Client: What chemical problem does this site pose? The target is a YbjN domain-containing protein from Bacteroidales, and the binder is a 90-residue minibinder.

Target sequence: MRQEEIVNEIIKKCGNAEIIPSMGWHFMYNGRNFFYITGKDDGMIRFCIPHLVKADGYDVTQLSEAINDTNRSVKFIKVVKLDCGSVSLNYDHKTSPDETAADIVSHIITALDFASAYLLNKLKRK

Starting binder: SEEAREELVDAIADARVQLVVEQHRLRVAGLEGRGFSLRFNPENPELLRLVARAMAILEEGRRSGDPAEARRRVRREFRRWVRRFLARRR

Predicted starting complex, target first:
Amino acid sequence: MRQEEIVNEIIKKCGNAEIIPSMGWHFMYNGRNFFYITGKDDGMIRFCIPHLVKADGYDVTQLSEAINDTNRSVKFIKVVKLDCGSVSLNYDHKTSPDETAADIVSHIITALDFASAYLLNKLKRK
Amino acid sequence: SEEAREELVDAIADARVQLVVEQHRLRVAGLEGRGFSLRFNPENPELLRLVARAMAILEEGRRSGDPAEARRRVRREFRRWVRRFLARRR
């Protein structure tokens, strides 16, 4: 699966993509920053929503419970607290030879968007 | 705006820092290159040097018992690089 094919599907779904040379591709979807992280590993790709929330805006226990709840309840997505104190979401996907970008890109973006909404809702209600 | 730009700088930098930290953790565990991690080979020689330097900083922090400070140093290096890159795109 080629980077060009993935980027074309991003543009098809989200209407934008901007290359950040040597790092990957930035795009906006539903008012959030998304990244498609490029590399030389033919079998693995990452999409992420970095910096969804800042940890210092929440009680430590509340945030830990919301992160754990999201990781337990939402498939495919890892919700991680970074060392800098922000919360980011990652979708890592191992591609197979018979997959196309059209098979996976829209799903990955939709899954990340869903997980972000789930987490934010849990933080709001507690 | 200036706030939006700084948020983008942070997001880009932290996405890369996360990958370098993951790579370092796997290296320490003896699992680097075993097919369980996403590995990036930066095409930009300047970024490649930055990644190598970041790995060295993380290892020094691990050995000295101050890994949090090492991660803060790595983050500062990546943020500096991202700012220069974004400034060149204007």
């Amino acid at each position: 699966m080629r980077q060009e094919e993935i980027v074309n599907e991003i543009i098809k779904k989200c209407g934008n993509a901007e290359i950040i040379p040597s790092m990957g591709w930035h795009f906006m979807y539903n008012g959030r920053n998304f990244f498609y992280i490029t590399g030389k590993d033919d079998g693995m790709i990452r999409f992420c929503i970095p910096h969804l929330v800042k940890a210092d805006g929440y009680d430590v226990t509340q945030l830990s419970e919301a992160i754990n709840d999201t990781n337990r309840s939402v498939k495919f997505i890892k919700v991680v607290k970074l060392d800098c104190g922000s919360v980011s979401l990652n979708y890592d996907h191992k591609t197979s030879p018979d997959e196309t970008a059209a098979d996976i890109v829209s799903h990955i973006i939709t899954a990340l968007d869903f997980a972000s909404a789930y987490l934010l809702n849990k933080l709001k209600r507690k | 705006s200036e706030e939006a730009r700084e948020e983008l700088v942070d997001a880009i930098a932290d996405a890369r820092v996360q990958l370098v930290v993951e790579q370092h953790r796997l290296r320490v565990a003896g699992l680097e290159g075993r097919g369980f991690s996403l590995r990036f080979n930066p095409e930009n020689p300047e970024l490649l040097r930055l990644v190598a330097r970041a790995m060295a900083i993380l290892e020094e922090g691990r050995r000295s018992g101050d890994p949090a400070e090492a991660r803060r140093r790595v983050r500062r290096e990546f943020r500096r690089w991202v700012r220069r890159f974004l400034a060149r795109r204007r």

Consultant: The binder has to cover nonpolar side chains on the target's strands, including Ile20, Met23, Phe35 and Ile37, while accommodating charged neighbours such as Glu18, Arg46 and Asp83 and the polar backbone of the loops. Its first helix lies across the strands, flanked by a loop and the third helix. All structures and outcomes here are computed from a predicted interface, and none is measured.

Client: How does the first trial, L47N in the second helix, compare with the parent, meaning the best design so far?

Consultant: It scores about the same, so Leu47 stays. Leucine and asparagine both rest against target Ser22, with no evident preference between them.

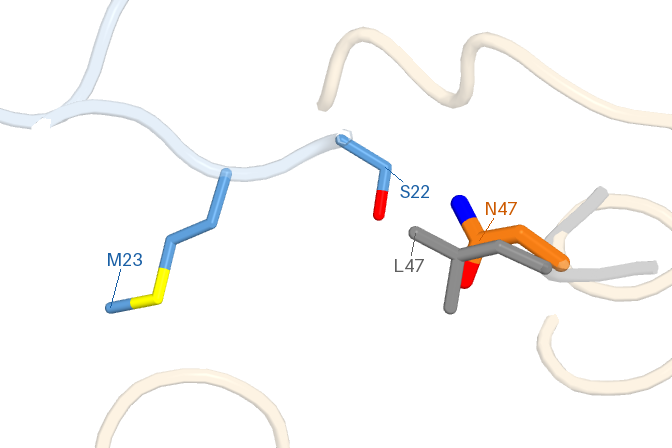
L47N beside target Ser22 and Met23, with the old side chain gray, the new one orange and target residues blue. Here and below, any dashes link polar atoms that lie close in one sampled model; a bond that most other predictions lack is treated as absent in the text.

Client: What about I12V with D14F, in the first helix?

Consultant: Predicted affinity is lower, and the pair is dropped. The shorter Val12 keeps target Phe35 but loses Ile20 and Met23. Phe14 lies against target His51, Cys84 and Ser86 without the aspartate's hydrogen bond to His51. Binder Arg71 also loses its salt bridge to target Asp83. Either replacement could be responsible.

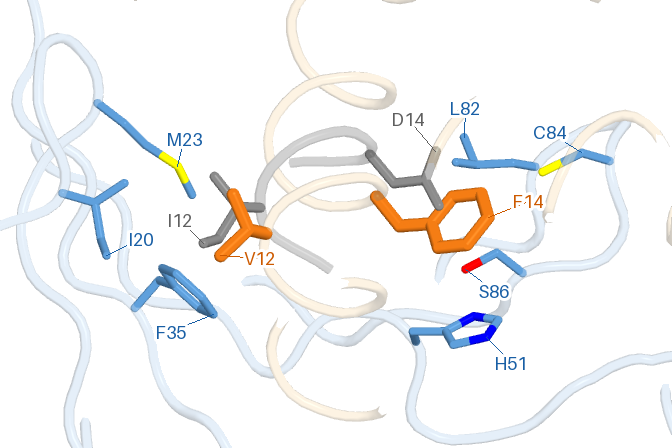
I12V and D14F among target Ile20, Met23, Phe35, His51, Cys84 and Ser86.

Client: And A15V with V21R, on the same helix?

Consultant: That variant is less likely to bind, by the model. Ala15 sat against target Phe35 and Val21 grazed Asp83, whereas neither new residue holds a steady contact and the binder sits differently. A branched valine may crowd the interface, but its effect cannot be separated from the arginine's.

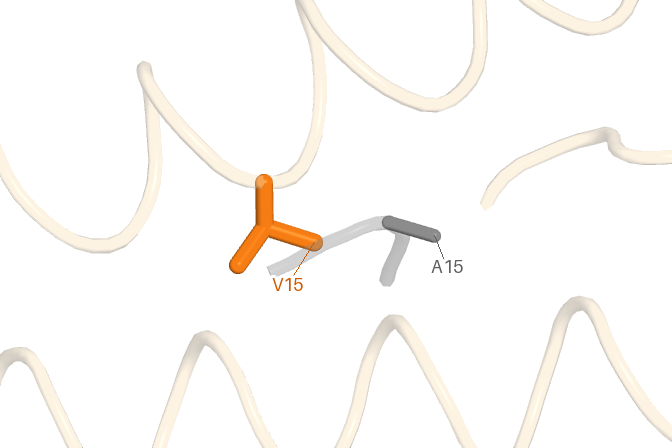
A15V, with the old binder laid onto the new pose and no target residue near enough to draw.

Client: What does E22W do, further along that helix?

Consultant: It is predicted to diminish binding sharply. Glu22 formed a salt bridge with target Arg46, and with tryptophan there the binder cannot be placed reliably. Both the lost charge pairing and the added bulk are plausible causes.

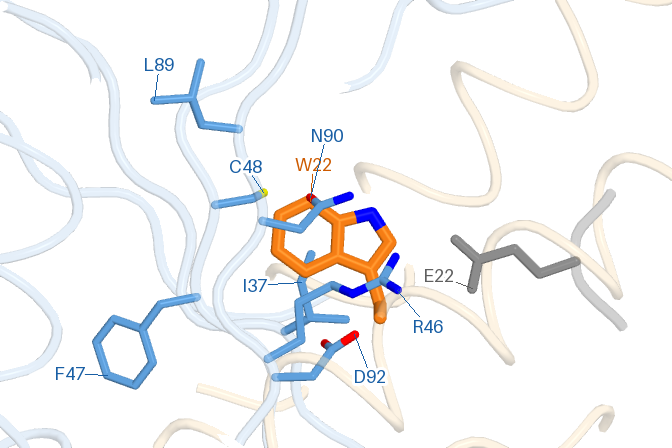
E22W laid onto the earlier design's pose, near target Ile37, Arg46, Asn90 and Asp92.

Client: How do L8Y and A15W fare together in the first helix?

Consultant: They score far below the parent. Leu8 lay against target His26 and Ala15 against Phe35, but the variant has no dependable pose. Both trials that enlarge position 15 fare badly, which suggests limited room, although each includes a second replacement.

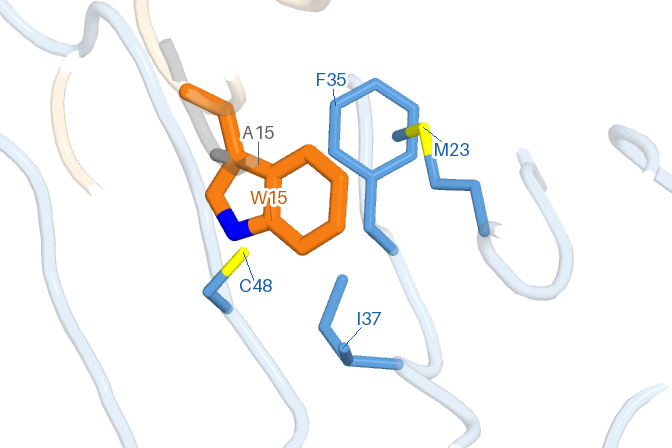
A15W with target Met23, Phe35, Ile37 and Cys48.

Client: What of A11F in the first helix with E43R in the loop?

Consultant: This is expected to hurt greatly, so the starting design remains the parent. Ala11 nestled against target Phe35 and Pro50, while Glu43 only brushed Ser22 and Lys40. No trustworthy arrangement emerges for the variant. The ring may be hard to accommodate, but the charge reversal could also contribute.

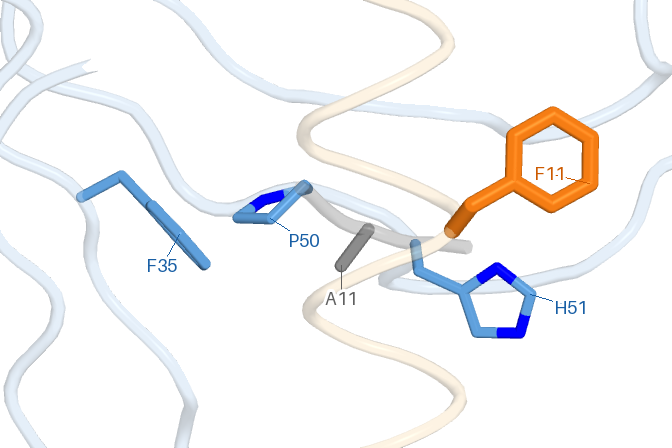
A11F with target Phe35, Pro50 and His51.

Client: And R71Q, in the third helix?

Consultant: Predicted affinity is much higher, and this becomes the parent. Arg71 formed a salt bridge with target Asp83. Gln71 instead fits against Asp83 and Cys84 and hydrogen-bonds to their backbone. Elsewhere, binder Asp14 gains a hydrogen bond to target Ser86, Asp10 meets target His51 and Ala11 meets target Asn33, though Arg75 leaves target Cys84. The shorter, neutral amide may seat the binder better against this loop, and an exposed salt bridge is often worth little because water competes for both charges.

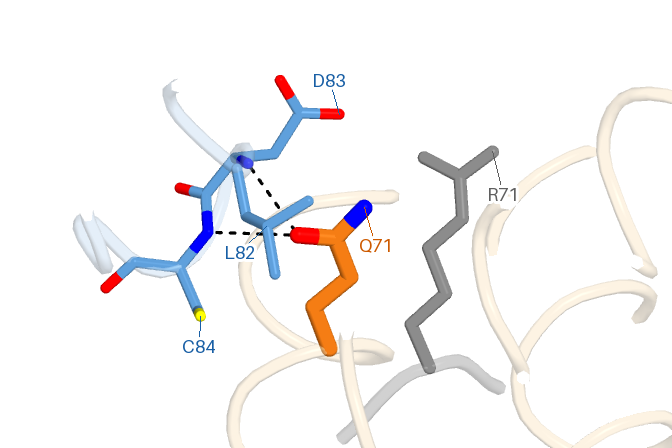
R71Q beside target Leu82, Asp83 and Cys84.

Client: What happens with I12L, in the first helix?

Consultant: The score is essentially unchanged, and Ile12 stays. Both isomers touch target Ile20 and Phe35, so this nonpolar patch seems to tolerate either branching pattern.

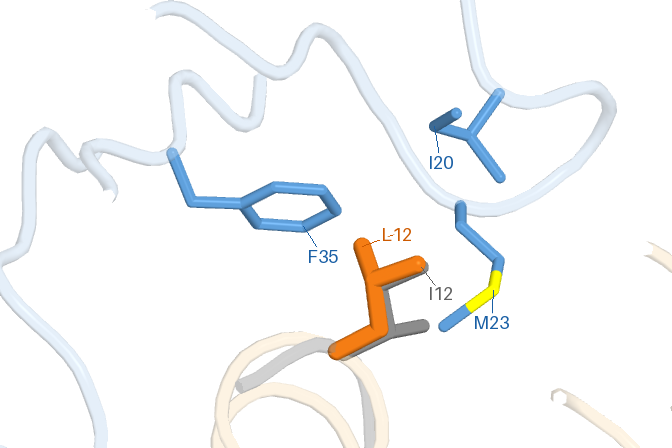
I12L with target Ile20, Met23 and Phe35.

Client: How about F40V in the loop with F85W in the third helix?

Consultant: Together they are predicted to boost binding, and both are carried forward. In this parent Phe40 lies against target Ser22 and Met23, which the smaller Val40 only skims. Phe85 touched target Pro21, while the broader Trp85 covers Ile20 too. Binder Glu43 also gains a backbone hydrogen bond with target Ser22. Wider nonpolar coverage or a resettled loop could explain the gain, and this trial isolates neither.

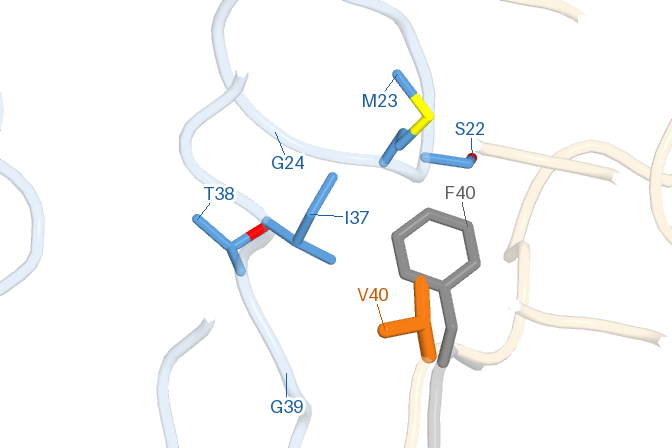
F40V near target Ser22, Met23, Ile37 and Thr38.

Client: What comes of L8T with A11F, in the first helix?

Consultant: The pair scores below the parent and is set aside. Thr8 hardly reaches target His26, where leucine sat. Phe11 keeps target Asn33 and meets Pro50 and His51, but gives up Phe35, and the backbone hydrogen bond between binder Glu43 and target Ser22 disappears. Both variants containing Phe11 do poorly, hinting that alanine fits better, though neither tests it alone.

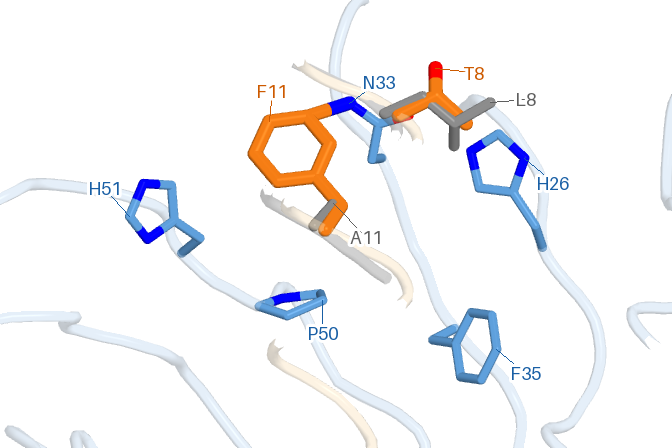
L8T and A11F among target His26, Asn33, Phe35, Pro50 and His51.

Client: And R16Q in the first helix with N44L in the loop?

Consultant: Predicted affinity holds about level, so the parent stands. Gln16 loses arginine's hydrogen bonds to the backbone of target Pro21 and Ser22, and most of its contact with Met23. Asn44 had only grazed target Ser22, whereas Leu44 makes a backbone hydrogen bond with it and leans on Pro21. Losses and gains may cancel.

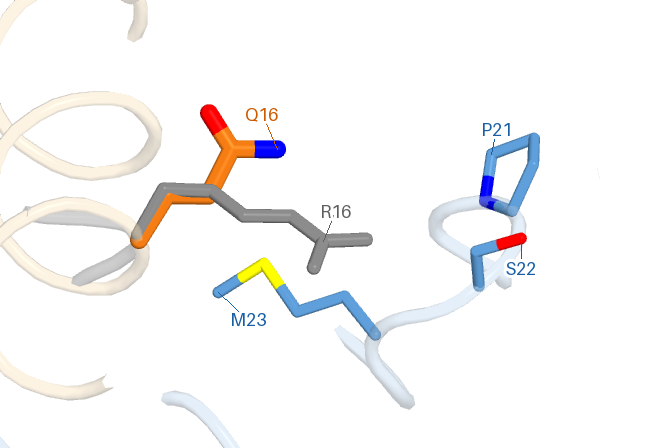
R16Q beside target Pro21, Ser22 and Met23.

Client: What does R16Y do at that helix position?

Consultant: It makes the design more likely to bind, by the model, and joins the parent. Tyr16 keeps the contact with target Met23 and a hydrogen bond to the Pro21 backbone, loses the bond to Ser22 and adds contact with Ile20. In the binder's loop, Asn41 gains a backbone-to-backbone hydrogen bond with target Ser22 as Arg39 loses one with target Lys40. Tyrosine probably suits this spot by offering a ring to the nonpolar side chains and a hydroxyl to the backbone.

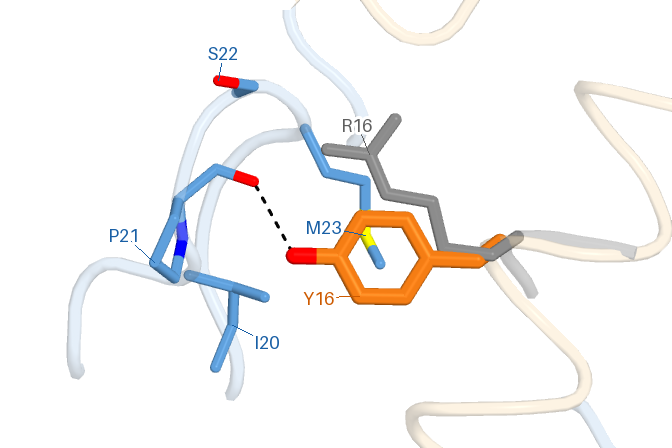
R16Y with target Ile20, Pro21, Ser22 and Met23.

Client: How does S64R, in the second helix, fare?

Consultant: It scores on a par with the parent and is not kept. Neither residue makes lasting contact with the target, and a new contact between binder Pro67 and target Asp83 brings no evident benefit.

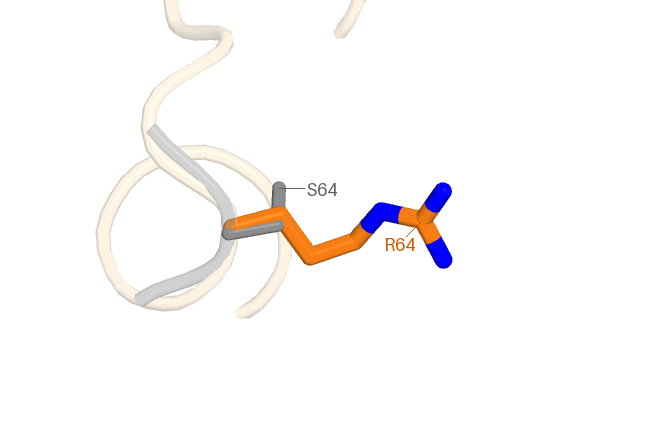
S64R, with no target residue near enough to draw.

Client: What about D10E, in the first helix?

Consultant: It is expected neither to help nor to hurt, so Asp10 stays. Both acids touch target His51, and the longer glutamate adds a hydrogen bond to it. The cost of ordering a more flexible side chain may offset that bond.

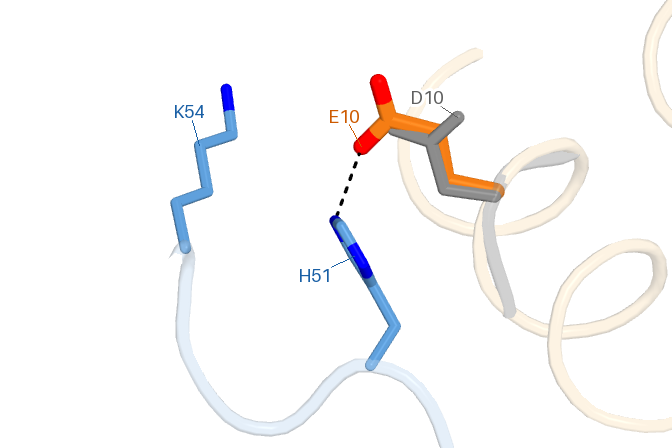
D10E near target His51 and Lys54.

Client: And R89K, in the third helix?

Consultant: Predicted binding hardly moves, and Arg89 remains. Lysine preserves the salt bridge to target Glu18 without arginine's additional packing against it, so either positive side chain seems adequate.

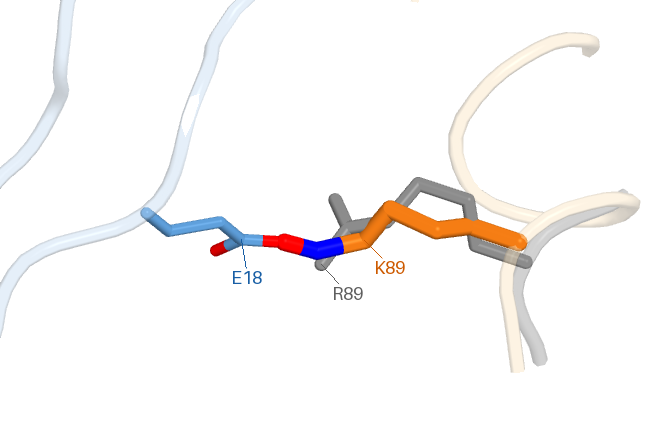
R89K beside target Glu18.

Client: What follows from R39E, in the loop?

Consultant: The model finds it about as likely to bind, and the parent is unchanged. Arg39 sat near the similarly charged target Lys40. Glu39 removes that pairing and engages target Ser22 through packing and backbone hydrogen bonding, but binder Val40 and Asn41 lose their hold on that serine. The loop appears to trade one attachment for another.

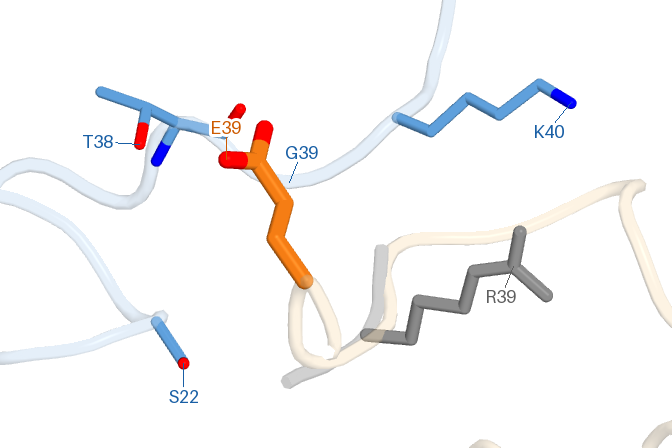
R39E, with the old binder laid onto the new pose, near target Ser22, Thr38, Gly39 and Lys40.

Client: How does W85Y do, in the third helix?

Consultant: The two score alike, and Trp85 stays. Tyrosine keeps target Pro21 but loses Ile20. That cautions against crediting the earlier gain from F40V and F85W to the Ile20 contact alone.

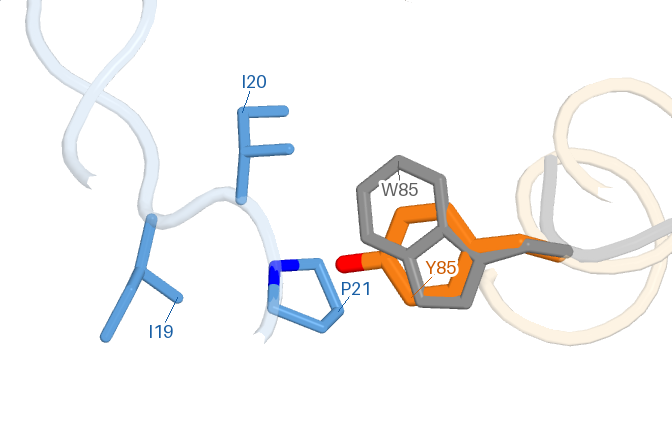
W85Y with target Ile19, Ile20 and Pro21.

Client: And P67L, on the same helix?

Consultant: Predicted affinity is much the same, so Pro67 stays. Either residue only brushes target Asp83, and binder Arg75 loses contact with target Cys84 at no apparent cost.

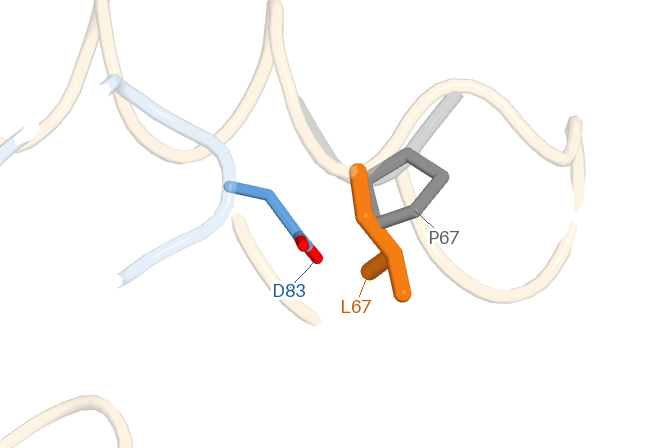
P67L near target Asp83.

Client: Which design ranks highest overall?

Consultant: The one carrying R16Y, F40V, R71Q and F85W. It scores far above the start, and its interface is predicted with confidence.

Its sequence: SEEAREELVDAIADAYVQLVVEQHRLRVAGLEGRGFSLRVNPENPELLRLVARAMAILEEGRRSGDPAEAQRRVRREFRRWVRRWLARRR

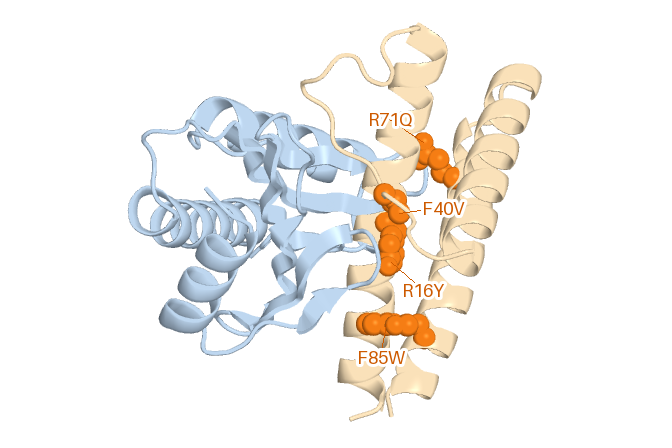
The final complex, with the target pale blue, the binder pale orange and side chains that differ from the start as orange spheres.

Client: So what does this target want from a binder?

Consultant: The predictions favor side chains that both pack against the target and hydrogen-bond to its loop backbone. The clearest evidence is for Gln71 at target Asp83 and Cys84, followed by Tyr16 at target Ile20, Pro21 and Met23.

Along the first helix, they favor keeping Glu22 opposite target Arg46, although only tryptophan is compared with it, and isoleucine or leucine at 12 against target Ile20 and Phe35. Paired replacements suggest, less firmly, small residues at 11 and 15 over target Phe35, leucine at 8 by target His26, and aspartate at 14 to hydrogen-bond with target His51 and Ser86.

Valine at 40 with tryptophan or tyrosine at 85 is favored as a combination, and either arginine or lysine at 89 pairs with target Glu18. Binder positions 10, 39, 47, 64 and 67 tolerate the replacements tried. The main thing the predictions advise against is added bulk at 11, 14, 15 or 22, where every variant carrying an aromatic ring scores below its parent.